Engineer: What surface does this nanobody cover? The target is an SseB N-terminal domain-containing protein from an unclassified Microbacterium.

Target sequence: MRSRASGTGVIIPPFLYLPVREGAGTGRYAEMRRIPDGRQALIAFTALDRLADGCGLEQPWIVVQTDALGYLKTEQPFDLVLFDPTFADHLTHEGRLL

Starting nanobody: QVQLVETGGGLVQAGGSLRLSCAASGNTSSIQIMGWYRQAPGKQRELVAAIFNSGRTKYADSVQGRFTISRDNAKNAVYLQMNSLTPEDTAVYFCNAVAAPLTRGSVQKRYWGQGTQVTVSS

Predicted structure:
């Protein structure tokens, strides 16, 4: 759980919106990004309008329960979760992440 | 399955106004986003406006301040008030709905109306 303010707890919502891309066959894969220190980050959003702000309105997504991220991690390893990130314009194209 | 029907298109003089309506039917409880796209001859379809279930809205830069999207949840309808129209607004306007999957892990689905012509003469 991530806190946003000193002296108060911030509850991560029970579900998250994860941007995805298509893989081989009918598979869907959660979007990941390598951060500068070399760690792999899962990209997640706490609200759909925040996903649209960060990725665009054409971005495919799925809904997952927050407590199920452990299962996702076994299939698509990651080191941390970035909540509600923004991306520079060159990292998106036609309303979705590159 | 969601069905979308647009109404309100037509011919209007530059500087005039039109109001587009889109009625949704079918599995409307799954809709998370409704919006309007447009496509002019020889151009790609582009976003005009979107409204989220939260009530938050987003607009293309080219229409910001002139167009207003709104929703009537009781009627499962979305509206686009278009003011200060110019010939560059001439296009077929499409209603769009983005529905959340009913099952965890499914990708969202998009639905489109048939389109309604808006023609702005100088």
């Amino acid at each position: 759980m991530r806190s946003r303010a000193s002296g108060t707890g911030v509850i991560i919502p029970p579900f998250l919106y994860l941007p995805v891309r298509e893989g081989a066959g009918t598979g869907r894969y959660a979007e990941m990004r390598r951060i500068p220190d070399g760690r792999q980050a899962l990209i997640a959003f706490t609200a759909l309008d925040r996903l649209a702000d960060g990725c665009g309105l054409e971005q495919p997504w799925i809904v997952v329960q927050t407590d199920a991220l452990g299962y996702l991690k076994t299939e698509q390893p990651f080191d941390l979760v970035l909540f509600d990130p923004t991306f520079a314009d060159h990292l998106t194209h036609e309303g979705r992440l590159l | 399955q969601v069905q979308l029907v647009e109404t309100g298109g037509g011919l209007v003089q530059a500087g005039g106004s039109l109001r587009l309506s889109c009625a949704a039917s079918g599995n409307t409880s799954s809709i998370q986003i409704m919006g309007w796209y447009r496509q002019a001859p020889g151009k790609q379809r582009e976003l005009v406006a979107a409204i989220f279930n939260s009530g938050r809205t987003k607009y293309a830069d080219s229409v910001q301040g002139r167009f207003t999207i709104s929703r009537d949840n009781a009627k499962n309808a979305v509206y686009l008030q278009m003011n200060s129209l110019t010939p560059e607004d001439t296009a077929v306007y499409f209603c769009n709905a983005v529905a959340a999957p009913l099952t965890r892990g499914s990708v969202q689905k998009r639905y489109w109306g048939q389109g309604t012509q808006v023609t702005v003469s100088s």

Analyst: It covers a helical patch around target L48, D49 and D53, a loop carrying L57 and E58, and a strand from W61 to Q65. Broadly, the binder's CDR1 and CDR2 face the helix, framework residues meet the loop, and CDR3 follows the strand. Numbering is sequential along each chain, without an antibody scheme. Every structure and binding outcome here is computed, and none is measured.

Engineer: The first round is G105I+S106W, in CDR3. What happens?

Analyst: It is predicted to bind far worse. Binder G105 has a backbone hydrogen bond with target V63, and S106 only grazes W61 and I62. The variant cannot be placed reliably. Added bulk may crowd the strand, but neither substitution can be singled out.

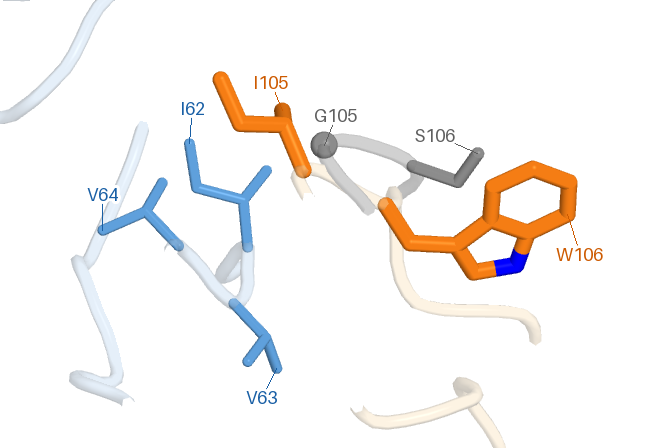
G105I+S106W near target I62, V63 and V64, with old side chains gray, new ones orange and target residues blue. In every panel, a dashed line is a polar contact in that particular model; the discussion ignores those that don't recur across predictions.

Engineer: What about F52L+T103V+Q108S on the starting design?

Analyst: This ranks better and becomes the current lead. In CDR2, L52 keeps only D49 from the broader target patch under F52. In CDR3, V103 brushes target V63, while S108 gives up P60 but keeps both backbone and side-chain hydrogen bonds to the W61 backbone. Binder Q32 and I33 now reach W61, and S54 bonds to target D49 as R56 lets go of it. Smaller side chains may let the binder settle differently, though the credit is shared.

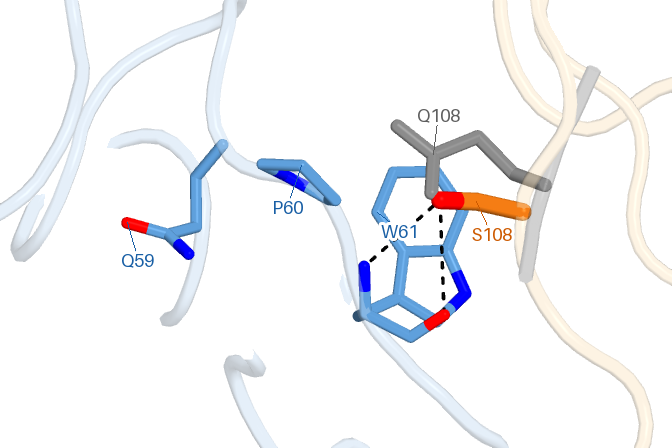
Q108S beside target Q59, P60 and W61.

Engineer: And K58F+V98W?

Analyst: Predicted affinity is about the same, so the lead stays. F58 trades a salt bridge with target D53 for nonpolar contact with A52, still touching L57. W98, in CDR3, spreads across target E58 to W61, where valine meets only W61. The extra contact brings no net gain.

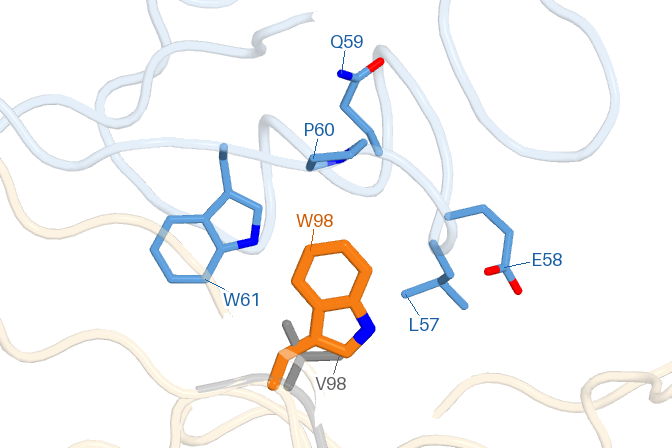
V98W with target L57 through W61.

Engineer: How does K58H+S106F+S108A fare?

Analyst: It ranks far worse. H58 loses the salt bridge to target D53, and F106 loses serine's backbone bond with V63. A108 still pairs with the W61 backbone but has no hydroxyl to add a side-chain bond. Since F58 also gives up the salt bridge, I suspect the weakened hold on the strand.

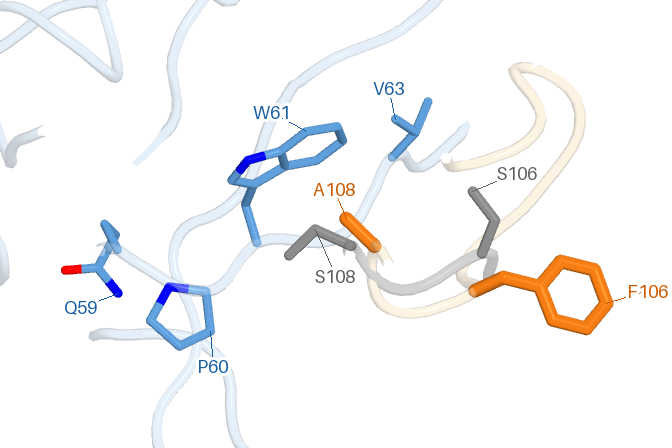
S108A+S106F near target Q59, P60, W61 and V63.

Engineer: What does S54H+V98N+V107E do?

Analyst: Predicted affinity is far lower. H54 loses the hydrogen bond to target D49, although binder R56 regains its salt bridge there. N98 still touches target W61, and E107 still meets R28 and I62. These modest contact changes do not clearly explain so large a drop.

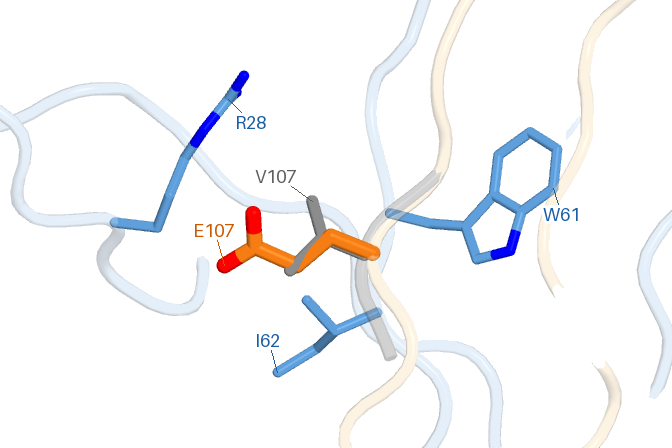
V107E beside target R28, W61 and I62.

Engineer: Next is S54G+S108D+R110E.

Analyst: That is predicted to bind far worse, with no dependable model of the complex. In the lead, S54 bonds to target D49, S108 to W61, and CDR3's R110 to E58 and the L57 backbone. Glycine removes a hydroxyl, and the new carboxylates could be repelled by the acidic loop.

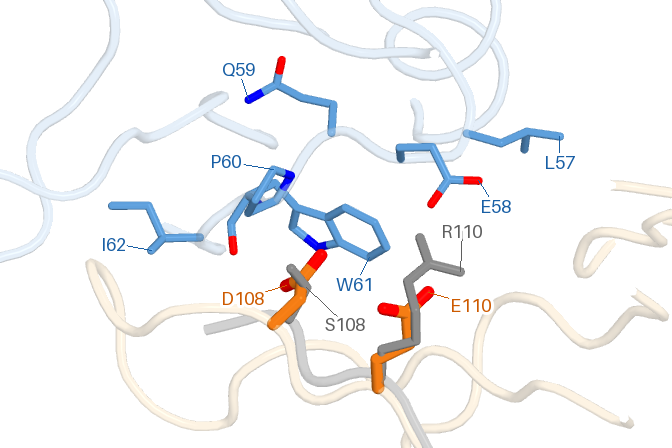
S108D+R110E laid onto the earlier design's pose, with target L57 through I62.

Engineer: And S54N+R56S+S108R?

Analyst: It ranks far worse, and its placement is uncertain. Serine is too short and lacks the charge to replace R56's salt bridge with target D53. The serines bonding to target D49 and W61 also become larger residues, which may not suit those close contacts.

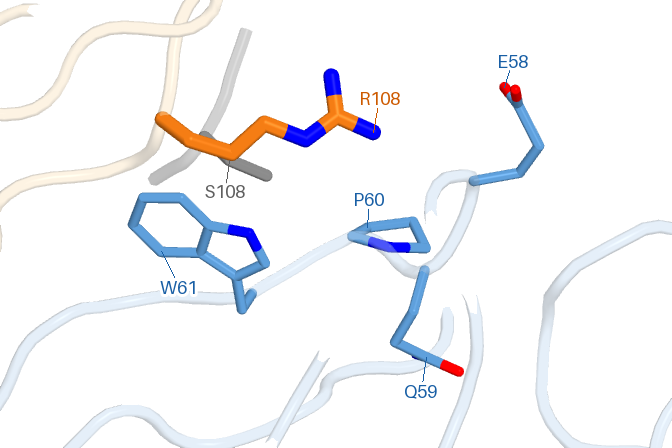
S108R near target E58 through W61.

Engineer: What comes of S108W+R110L?

Analyst: Much lower predicted affinity, and no trustworthy binding arrangement. Tryptophan puts a large ring where serine bonds to the target W61 backbone. Leucine can replace neither arginine's hydrogen bond to L57 nor its salt bridge with E58. Either loss could matter.

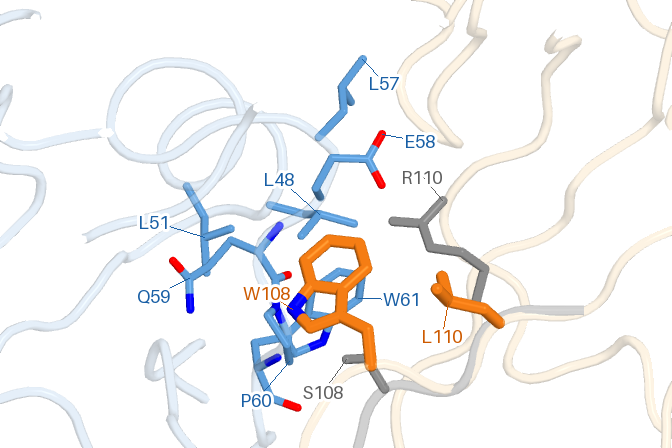
S108W+R110L laid onto the earlier design's pose, with target L48, L51 and L57 through W61.

Engineer: How about Q32R+K58Y?

Analyst: The pair is predicted to bind better and becomes the current lead. R32, in CDR1, touches target L48 and W61 just as glutamine does. Y58 rests against A52 and L57 while hydrogen bonding to D53 and the D49 backbone. A ring with a polar tip plausibly suits this mixed surface, though it is not tested alone. The gain comes despite binder G105 and S106 losing their backbone bonds with target V63.

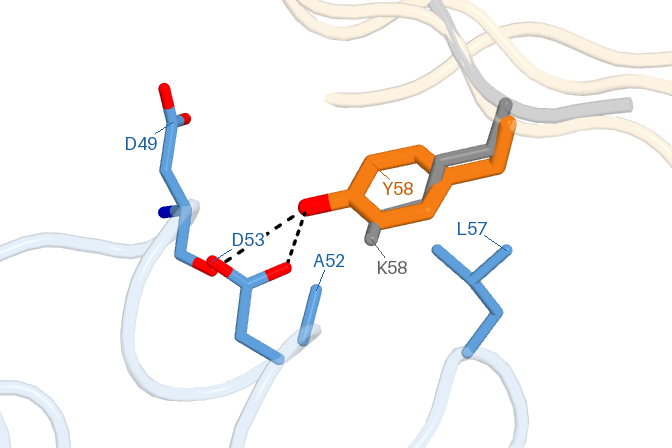
K58Y among target D49, A52, D53 and L57.

Engineer: What happens with R32Q+G105I+V107E?

Analyst: Predicted affinity is higher, making this the current lead. The restored Q32 hydrogen bonds to target Y17. I105 reaches Y71, where glycine only skims I62. E107 keeps I62 but loses valine's contacts with V20 and R28. Binder L102 now meets target F15 and V63, and R104 pairs with the Q65 backbone, so CDR3 seems to gain a wider hold. G105I and V107E both appear in earlier losing combinations, so their effects evidently depend on what accompanies them.

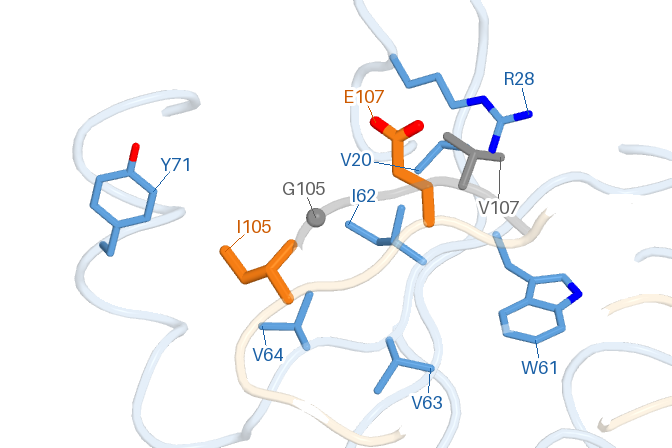
V107E+G105I with target V20, R28, W61 through V64 and Y71.

Engineer: And L52Y+L102R+S108K?

Analyst: It ranks far worse, with no reliable complex to inspect. In the lead, L52 touches target L48 and D49, L102 covers F15 and V63, and S108 bonds to W61 and R28. Charge on that nonpolar patch or beside the strand may be costly. Size alone at 52 is a weak explanation, since phenylalanine fits there at the start.

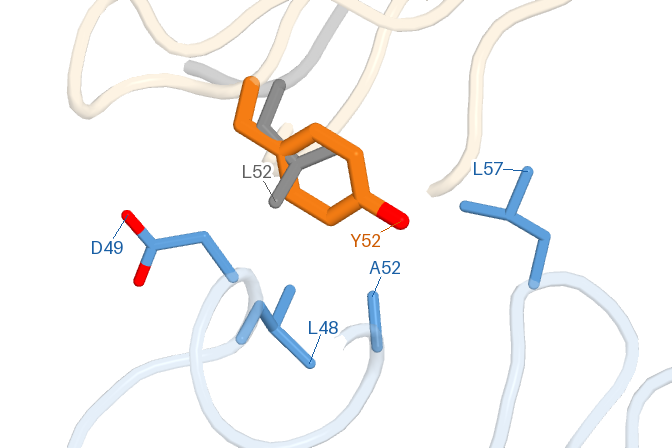
L52Y near target L48, D49, A52 and L57.

Engineer: What about L52G+R110S?

Analyst: This is predicted to bind far worse, and the docking is unresolved. Glycine removes the side chain lying against target L48 and D49, and serine probably cannot reach the L57 backbone as R110 does.

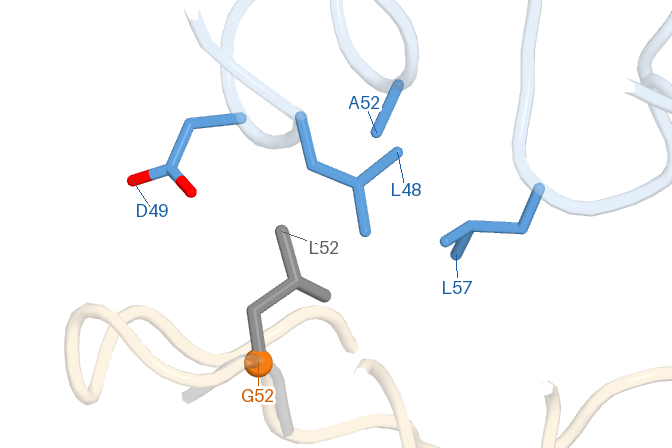
L52G laid onto the earlier design's pose, with target L48, D49, A52 and L57.

Engineer: Then S54D+L102D+R110K?

Analyst: Predicted affinity is far lower, again without a credible placement. Aspartate replaces the hydrogen-bond donor facing acidic target D49, and also the leucine covering F15 and V63. Lysine keeps the charge at 110 but may miss arginine's bond to L57. With those aspartates present, its own effect is unknown.

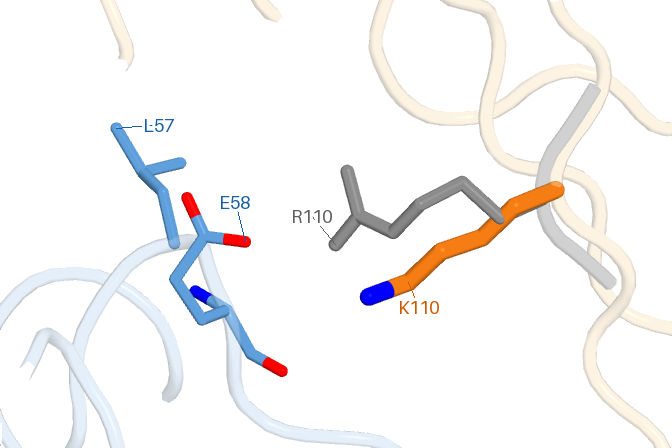
R110K laid onto the earlier design's pose, beside target L57 and E58.

Engineer: How does Y58R+A100I+S106I rank?

Analyst: Far worse, and the complex cannot be modelled with confidence. Arginine removes the ring against target A52 and L57. Branched isoleucines replace small CDR3 residues, A100 against target W61 and S106 paired with V63, so crowding along the strand is plausible.

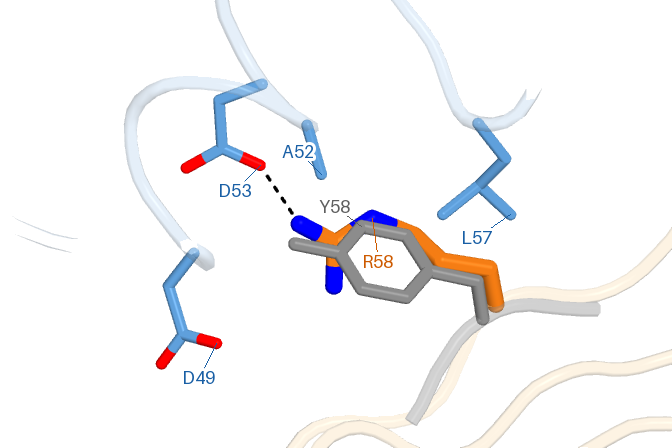
Y58R near target D49, A52, D53 and L57.

Engineer: What does R56P+V98Q+E107D give?

Analyst: It ranks about level, and the lead is kept. P56 touches target D49 instead of forming a salt bridge with D53. Q98 hydrogen bonds to W61 and the L57 backbone, and D107 keeps the I62 contact. Binder Q32 and S54 lose their bonds to target Y17 and D49. Gains and losses may cancel, and the lost bonds do not look indispensable.

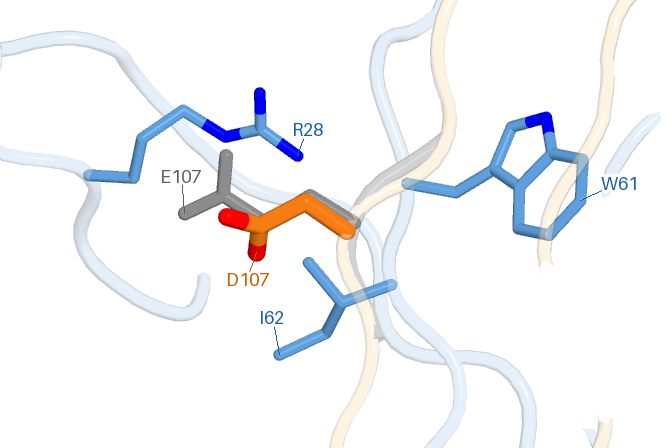
E107D beside target R28, W61 and I62.

Engineer: And Y58W+P101V+I105A?

Analyst: It is predicted to bind far worse. W58 still covers target A52 and L57 but lacks tyrosine's hydrogen bonds. V101 loses proline's faint contact with V63, and A105 no longer reaches Y71. Binder L102 also leaves F15 and V63, and Q32 loses its bond to Y17. A new salt bridge from E107 to target R28 does not compensate.

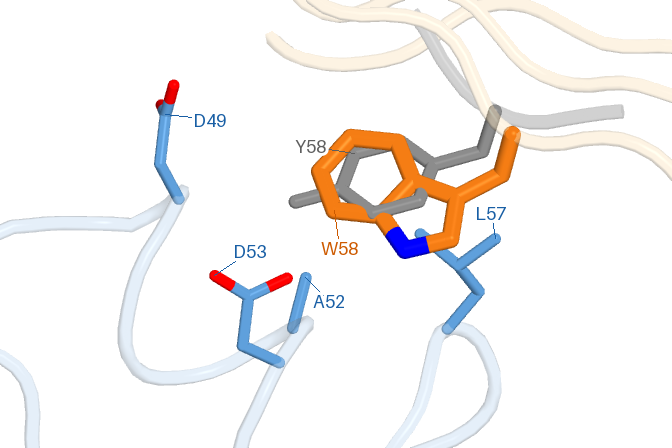
Y58W among target D49, A52, D53 and L57.

Engineer: Which design comes out best overall?

Analyst: The lead from round ten, carrying F52L+K58Y+T103V+G105I+V107E+Q108S relative to the start. Its predicted affinity is far higher than the starting design's, and its interface is modelled with confidence.

Final sequence: QVQLVETGGGLVQAGGSLRLSCAASGNTSSIQIMGWYRQAPGKQRELVAAILNSGRTYYADSVQGRFTISRDNAKNAVYLQMNSLTPEDTAVYFCNAVAAPLVRISESKRYWGQGTQVTVSS

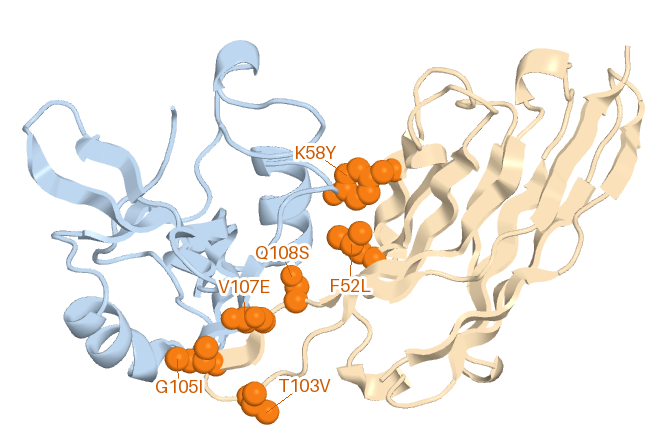
The whole final complex, with the target pale blue, the binder pale orange and side chains that differ from the start as orange spheres.

Engineer: So what does this target want from a binder?

Analyst: The predictions favor a CDR3 that pairs its backbone with target W61, V63 and Q65, with small residues at binder 100 and 106 and a small hydrogen-bonding serine at 108. They favor nonpolar side chains alongside, L102 against target F15 and V63 and I105 against Y71. On the helix, they favor binder L52 against L48, S54 facing D49, and Y58 offering both a ring and a hydroxyl. At the loop, binder R110 bonds to the L57 backbone and Y37 to E58. Binder positions 56, 98 and 107 look more tolerant.

The things to avoid are bulk at 106, bulk or charge at 108, charge at 102, and replacing S54 or R110. Every round making one of those changes ranks far worse, but substitutions always come in combination, so each single-position preference remains an inference.